Nanobody mutations against the BRPF3 bromodomain

The target is the bromodomain of human Bromodomain and PHD finger-containing protein 3 (BRPF3).

Target sequence: LELMPFNVLLRTTLDLLQEKDPAHIFAEPVNLSEVPDYLEFISKPMDFSTMRRKLESHLYRTLEEFEEDFNLIVTNCMKYNAKDTIFHRAAVRLRDLGGAILRHA

Starting nanobody, numbered sequentially along the chain: QLQLVESGGGLVQAGGSMRLSCAASGTIIRVVVGWHRQAPGKQRELVARILGDLAEYDDSVKGRFTISRDNTKNTVYLQMNSLKVEDTAVYYCAALSISDGRLRDEFAYWGQGTQVTVSS

The two are predicted to dock like this:
């Protein structure tokens, strides 16, 4: 059995997850100048660029910590945006596709 | 400011097909694009919208219309098949940037429209 180094596993997984965001909705932090009330609703902002920076800085010690940040990307969007918006449904889609990726990684 | 120009409309017989194009003046990555239509004497209604590869349709057009995009041409298409007389309307392309994002699920940029007329 050949085992993948942990950071290689996370980097590969992050790349797969980000491929499921073709509109780049979650690529960068929410711009607080354009969404000034965001932090009133969201206590821990998260996005793929922040996850990548944390990964390259060796800040993820477990897969669970990595999954927690990915779940924040999804749940923050679903909390902030109403259910009848395309943004909420994009987060639901990312949750479902990402869940499949994480179960098979 | 994002500008939108619709094209492809015209006269078509019932049962026929037509493809509408919406050319944008800038990138449509991170943009929600929607097709709306307005028949004479009726309110404008959303027909289809797309964000990334996520497409959503009004029930009246499901299975007959397909929205798609070409990011390299900054263009969104509406393929309309099995056209009916009640599809007759002016069709408008509209867009919402994700940076305008959370606060508005209403389209901010609109084209001038293209007429689609379906004859029996």
């Amino acid at each position: 059995l050949e085992l993948m180094p942990f950071n290689v596993l996370l980097r590969t997984t992050l790349d797969l997850l980000q491929e499921k965001d073709p509109a780049h909705i979650f690529a960068e932090p929410v711009n607080l100048s354009e969404v000034p009330d965001y932090l009133e609703f969201i206590s821990k902002p998260m996005d793929f660029s922040t996850m990548r920076r944390k990964l390259e800085s060796h800040l993820y010690r477990t897969l669970e910590e990595f999954e927690e940040d990915f779940n924040l990307i999804v749940t923050n969007c679903m909390k902030y945006n109403a259910k009848d918006t395309i943004f909420h449904r994009a987060a639901v889609r990312l949750r479902d596709l990402g869940g499949a990726i994480l179960r098979h990684a | 400011q994002l500008q939108l120009v619709e094209s492809g409309g015209g006269l078509v017989q019932a049962g026929g097909s037509m493809r509408l194009s919406c050319a944008a003046s800038g990138t449509i990555i991170r943009v929600v694009v929607g097709w709306h239509r307005q028949a004479p004497g009726k309110q404008r209604e959303l027909v289809a919208r797309i964000l990334g590869d996520l497409a959503e349709y009004d029930d009246s057009v499901k299975g007959r219309f397909t929205i798609s995009r070409d990011n390299t041409k900054n263009t969104v298409y509406l393929q309309m098949n099995s056209l009916k007389v009640e599809d007759t309307a002016v069709y408008y392309c509209a867009a919402l940037s994700i940076s305008d994002g959370r606060l508005r699920d209403e389209f901010a940029y609109w084209g001038q429209g293209t007429q689609v007329t379906v004859s029996s």

All structures and outcomes described here are a model's predictions, plausible but untested by experiment.

Q: The first variant changes the binder's isoleucine 50 to phenylalanine, leucine 51 to glycine, glutamate 56 to tryptophan and serine 99 to tyrosine. In CDR2, Ile50 grazes target Ile86, Leu51 rests against target Ala23, Ile25, Ile86 and Phe87, and Glu56 forms a salt bridge with target Arg89. In CDR3, Ser99 brushes target Glu34. How does it fare?

A: It ranks worse than the starting design, which remains the baseline. No reliable binding position emerges. Losing the leucine's hydrophobic contacts may contribute.

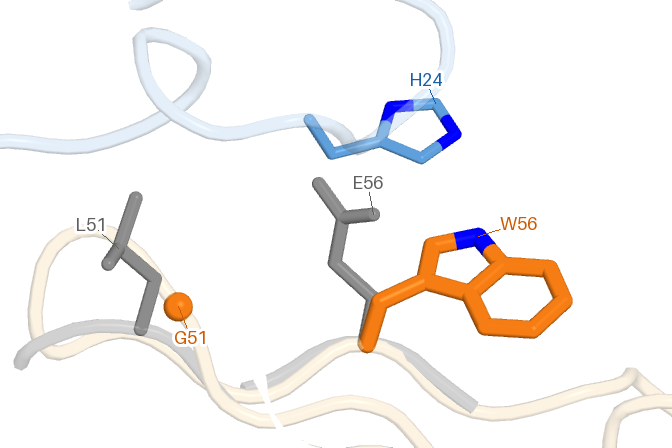
Leucine 51 to glycine and glutamate 56 to tryptophan, with old side chains (gray) overlaid on the new pose (orange) and target His24 in blue. The close-ups each come from a single predicted structure, whose polar contacts are dashed; only those that persist from model to model count as bonds in the text.

Q: What follows from arginine 30 to glutamate, leucine 51 to phenylalanine, leucine 54 to methionine and serine 99 to asparagine? Arg30, in CDR1, hydrogen-bonds to the target's His24 backbone, while Leu54, in CDR2, lies against target Ile86, Arg89 and Ala90.

A: This variant scores below the baseline. Its placement is uncertain, so no single mutation can be blamed.

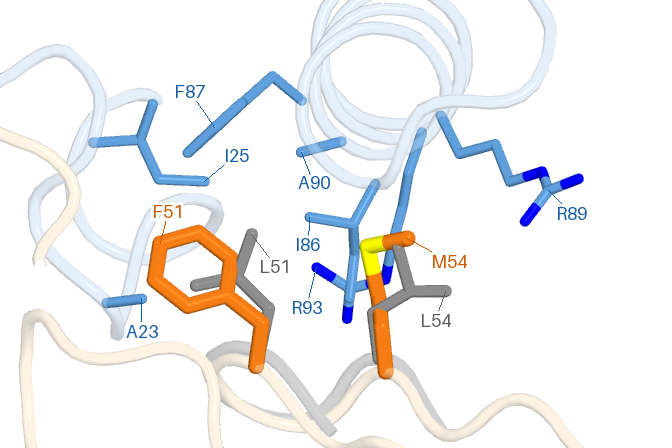
Leucine 51 to phenylalanine and leucine 54 to methionine, with target Ile25, Ile86, Phe87 and Arg89.

Q: Binder Gly52 lightly touches target Pro22 and Ala23. What does glycine 52 to tyrosine do?

A: It is predicted to be deleterious, and the binder cannot be placed reliably. This part of CDR2 may need glycine's flexibility or small size.

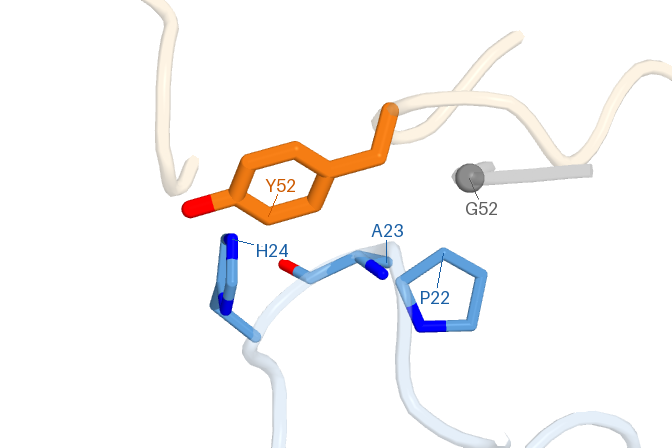
Glycine 52 to tyrosine, with target Pro22, Ala23 and His24.

Q: Binder Arg49 contacts target Ile86 and sits near target Arg89, another positive charge. How does arginine 49 to tryptophan rank?

A: It ranks worse, with no dependable pose. Any relief from charge repulsion is perhaps outweighed by a poorly fitting rigid ring.

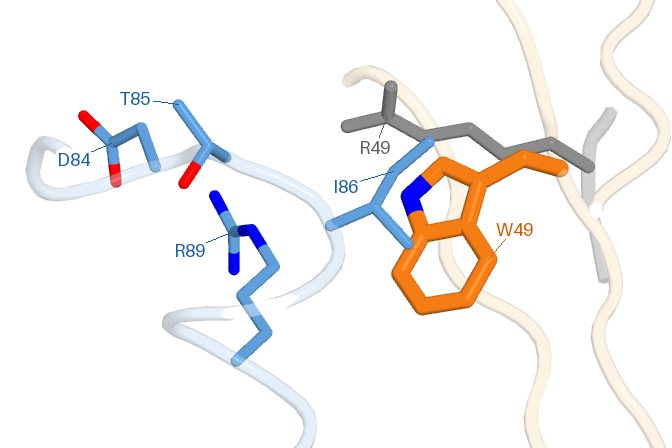
Arginine 49 to tryptophan, with target Asp84, Thr85, Ile86 and Arg89.

Q: In CDR3, Gly101 just reaches target Phe87. What is the effect of glycine 101 to arginine?

A: The modelled interface improves, and this becomes the baseline. The arginine only grazes target Val35 and Tyr80, so its contacts do not explain the gain.

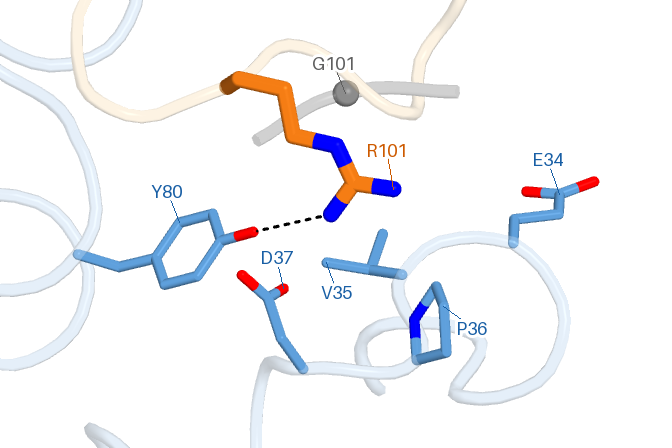
Glycine 101 to arginine, with target Glu34, Val35, Asp37 and Tyr80.

Q: What about isoleucine 98 to valine, serine 99 to tryptophan, aspartate 100 to arginine and aspartate 105 to glutamate, all in CDR3? Ser99 leans on target Glu34. Ile98 skims target Glu34 and Val35, and both aspartates make faint contacts around target Thr85.

A: The set is predicted to be neutral and is not kept. Binder Trp99 enters a pocket including target Phe26, Val30, Tyr38, Tyr80 and Phe87, while binder Arg100, Arg101 and Glu105 gain hydrogen bonds. The contacts leave the lack of improvement unexplained.

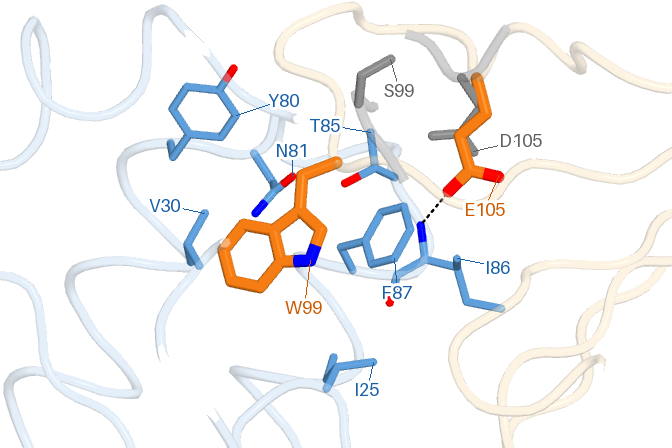
Serine 99 to tryptophan and aspartate 105 to glutamate, with target Val30, Tyr80, Ile86 and Phe87.

Q: Suppose isoleucine 98 to valine and serine 99 to tryptophan come instead with leucine 103 to glycine. Binder Leu103 brushes target Ala82. What happens?

A: The variant scores above the baseline and replaces it. Binder Trp99 nestles among target Ile25, Val30, Val35, Cys77, Tyr80, Asn81 and Phe87, and binder Asp100 gains backbone hydrogen bonds with target Asn81 and Ala82. Filling this largely hydrophobic pocket probably helps, and glycine may let the loop settle.

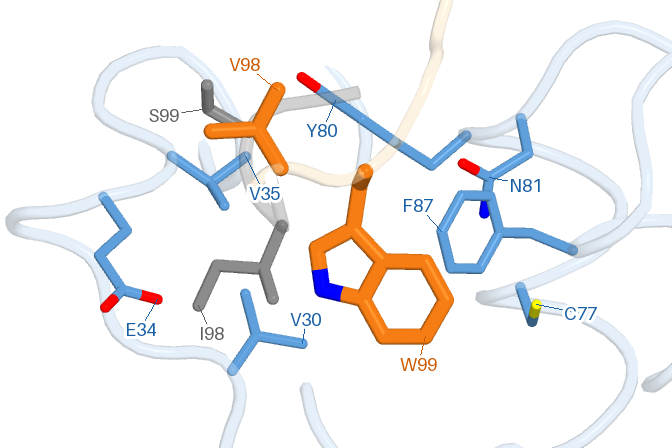
Serine 99 to tryptophan and isoleucine 98 to valine, with target Val30, Glu34, Tyr80 and Phe87.

Q: Binder Ile29 rests on target His24, and binder Trp99 occupies the pocket. How do isoleucine 29 to tyrosine and tryptophan 99 to tyrosine fare?

A: Together they are predicted to weaken binding. Binder Tyr29 keeps the histidine contact, but Tyr99 lacks the packing against target Phe87, and binder Asp100 loses its hydrogen bonds. The smaller ring may fill the pocket less well.

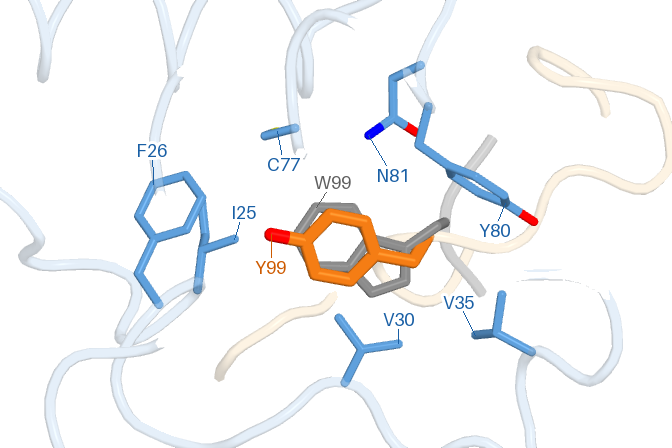
Tryptophan 99 to tyrosine, with target Ile25, Val30, Cys77 and Tyr80.

Q: Binder Leu51 and Leu54 cover the hydrophobic patch around target Ile86. What comes of leucine 51 to tryptophan with leucine 54 to tryptophan?

A: The pair ranks far worse and gives no trustworthy pose. The patch may lack room for such large rings.

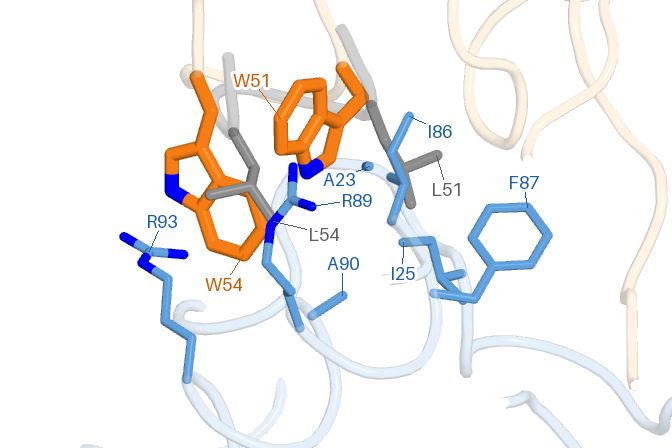
Leucines 51 and 54 to tryptophan, with target Ile25, Ile86, Phe87 and Ala90.

Q: Binder Asp100 hydrogen-bonds through its backbone to target Asn81 and Ala82. Binder Arg101 now lies against target Phe41 and Tyr80, bonding to the latter's backbone. What do aspartate 100 to arginine and arginine 101 to glycine do?

A: They are predicted to be beneficial, and both are carried forward. Binder Arg100 meets target Glu34 and Val35, while binder Arg102 takes over target Phe41 and bonds to the backbone of Lys79 and Tyr80. One arginine apparently stands in for another.

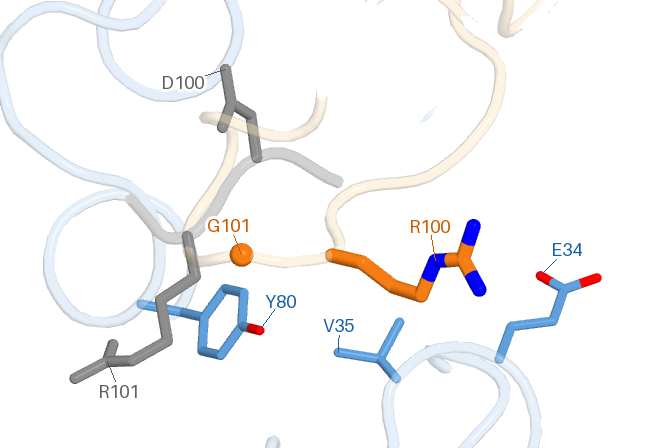
Aspartate 100 to arginine and arginine 101 to glycine, with target Glu34, Val35 and Tyr80.

Q: Binder Trp99 fills the pocket, Arg100 contacts target Glu34 and Val35, and Arg104 forms a salt bridge with target Asp84. What follows from tryptophan 99 to serine, arginine 100 to proline and arginine 104 to serine?

A: The variant scores far below the baseline and cannot be positioned with confidence. An emptied pocket, a stiffer loop and a lost charge pair could all contribute.

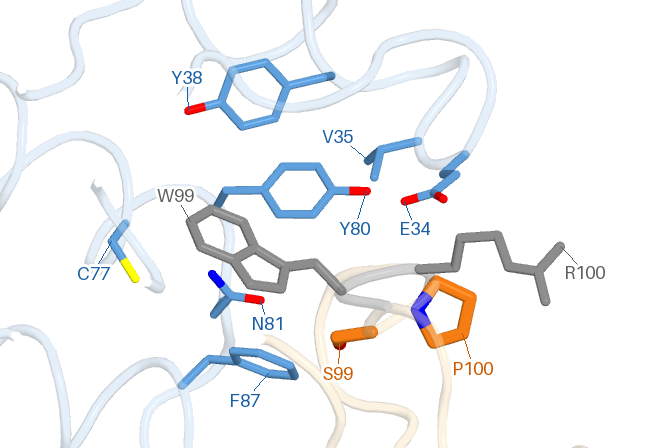
Tryptophan 99 to serine and arginine 100 to proline, with target Glu34, Tyr38, Tyr80 and Phe87.

Q: What does tryptophan 99 to serine do alone, at a position surrounded by target residues including Phe26, Tyr38, Tyr80 and Phe87?

A: The modelled interface deteriorates sharply. The serine hydrogen-bonds to target Glu34 but loses the pocket contacts, suggesting that a polar bond cannot replace a buried aromatic ring here.

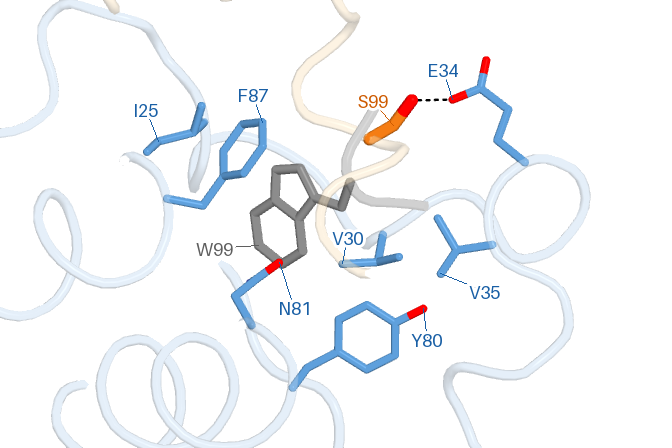
Tryptophan 99 to serine, with target Val30, Glu34, Tyr80 and Phe87.

Q: The backbone of binder Gly103 hydrogen-bonds to target Asn81. How does glycine 103 to isoleucine compare?

A: It ranks worse. That bond disappears, and binder Trp99 loses its packing against target Phe87. A branched residue may disfavor the loop shape that glycine permits.

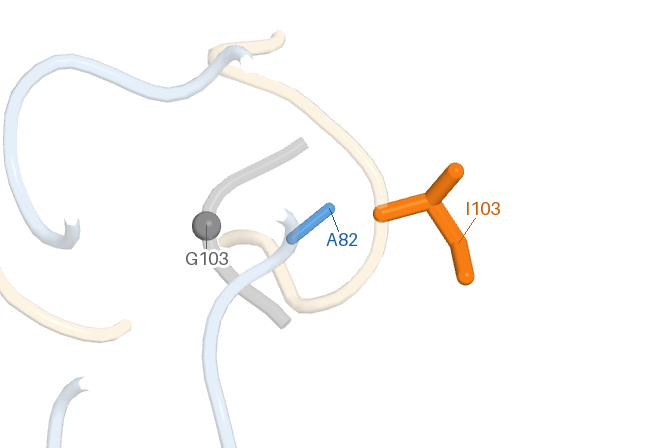
Glycine 103 to isoleucine, with target Ala82.

Q: Binder Leu51 sits among target Ala23, Ile25, Ile86 and Phe87. What about leucine 51 to tryptophan by itself?

A: Binding is predicted to weaken greatly, and the pose is unreliable. Variants carrying glycine or phenylalanine here also fall short, consistent with a site suited to a medium-sized aliphatic side chain.

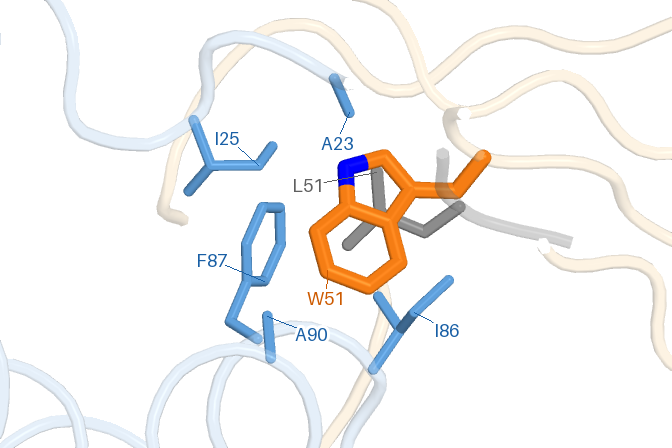
Leucine 51 to tryptophan, with target Ala23, Ile25, Ile86 and Phe87.

Q: Binder Glu56 touches target Ile86 and pairs its charge with target Arg89. What does glutamate 56 to valine change?

A: It scores slightly below the baseline. Valine contacts both residues without the salt bridge, and that retained packing may limit the cost.

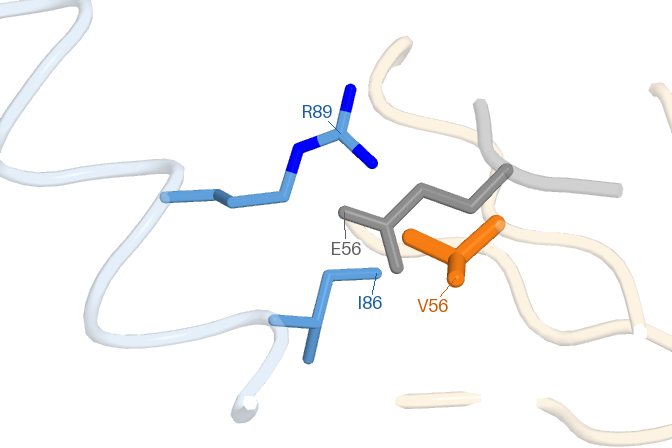
Glutamate 56 to valine, with target Ile86 and Arg89.

Q: Consider valine 31 to alanine, serine 97 to phenylalanine, glycine 101 to arginine and aspartate 105 to glutamate. Binder Gly101 grazes target Tyr80, and the others make no consistent target contact. What results?

A: The variant ranks better and becomes the baseline. Binder Arg101 regains target Phe41 and Tyr80, largely replacing binder Arg102, and binder Arg49 bonds to the target's Asp84 backbone. The other mutations might shape the loops, but their effects cannot be separated.

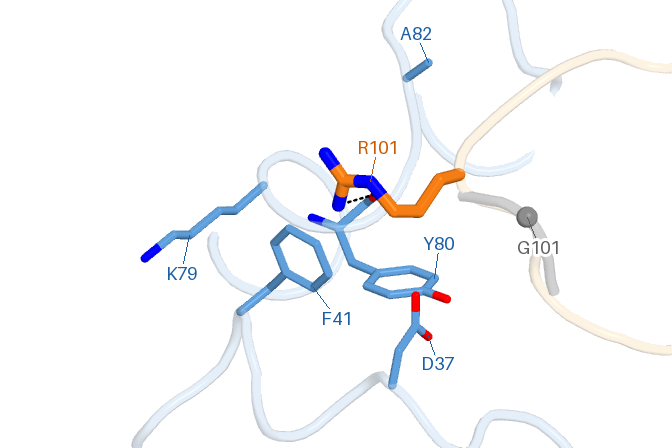
Glycine 101 to arginine, with target Phe41, Lys79 and Tyr80.

Q: In CDR1, Val32 lies against target Ile86 and Phe87, while in CDR3, Arg101 holds target Phe41 and Tyr80. How do valine 32 to tyrosine and arginine 101 to methionine fare?

A: They are predicted to be strongly deleterious. The tyrosine keeps both contacts, but the methionine shifts to target Phe87 and Asn81, and binder Leu96 and Val98 lose their packing. Added bulk or the missing arginine hydrogen bond may rearrange CDR3.

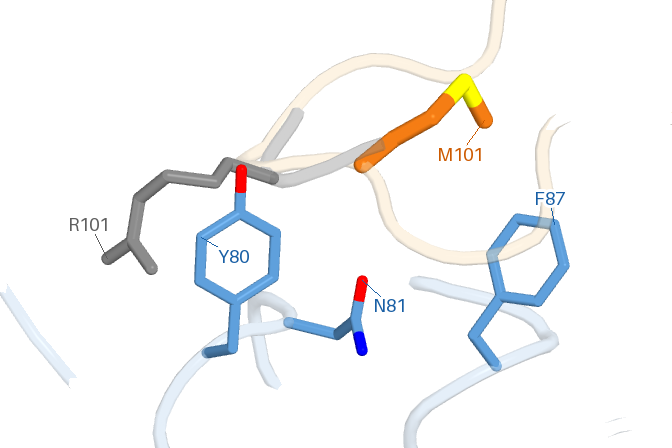
Arginine 101 to methionine, with target Tyr80, Asn81 and Phe87.

The best design is the last baseline, which differs from the start by Ala31, Phe97, Val98, Trp99, Arg100, Arg101, Gly103 and Glu105. It ranks far better than the starting nanobody, and its interface is predicted with moderate confidence.

Final sequence: QLQLVESGGGLVQAGGSMRLSCAASGTIIRAVVGWHRQAPGKQRELVARILGDLAEYDDSVKGRFTISRDNTKNTVYLQMNSLKVEDTAVYYCAALFVWRRRGREEFAYWGQGTQVTVSS

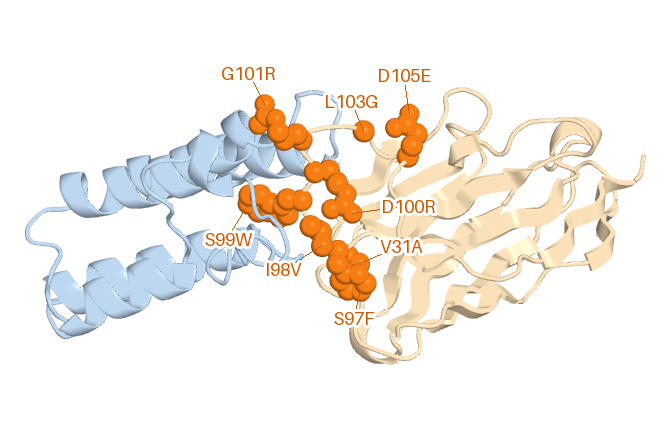
The final complex, with the target pale blue, the binder pale orange and side chains that differ from the start as orange spheres.

For this target, the predictions favor tryptophan at binder position 99 to fill the aromatic pocket, an arginine at 101 or 102 to reach target Phe41 and the Tyr80 backbone, and a flexible glycine at 103. They also favor keeping the binder's aliphatic Val32, Leu51, Leu54 and Leu96 around target Ile86 and Phe87, although only Leu51 is tested alone. Binder Asp53 and Glu56 complement target Arg93 and Arg89, with a small predicted benefit from the glutamate. The changes to avoid are a smaller residue at 99, a branched one at 103, and bulky aromatics at binder positions 49, 51 and 52.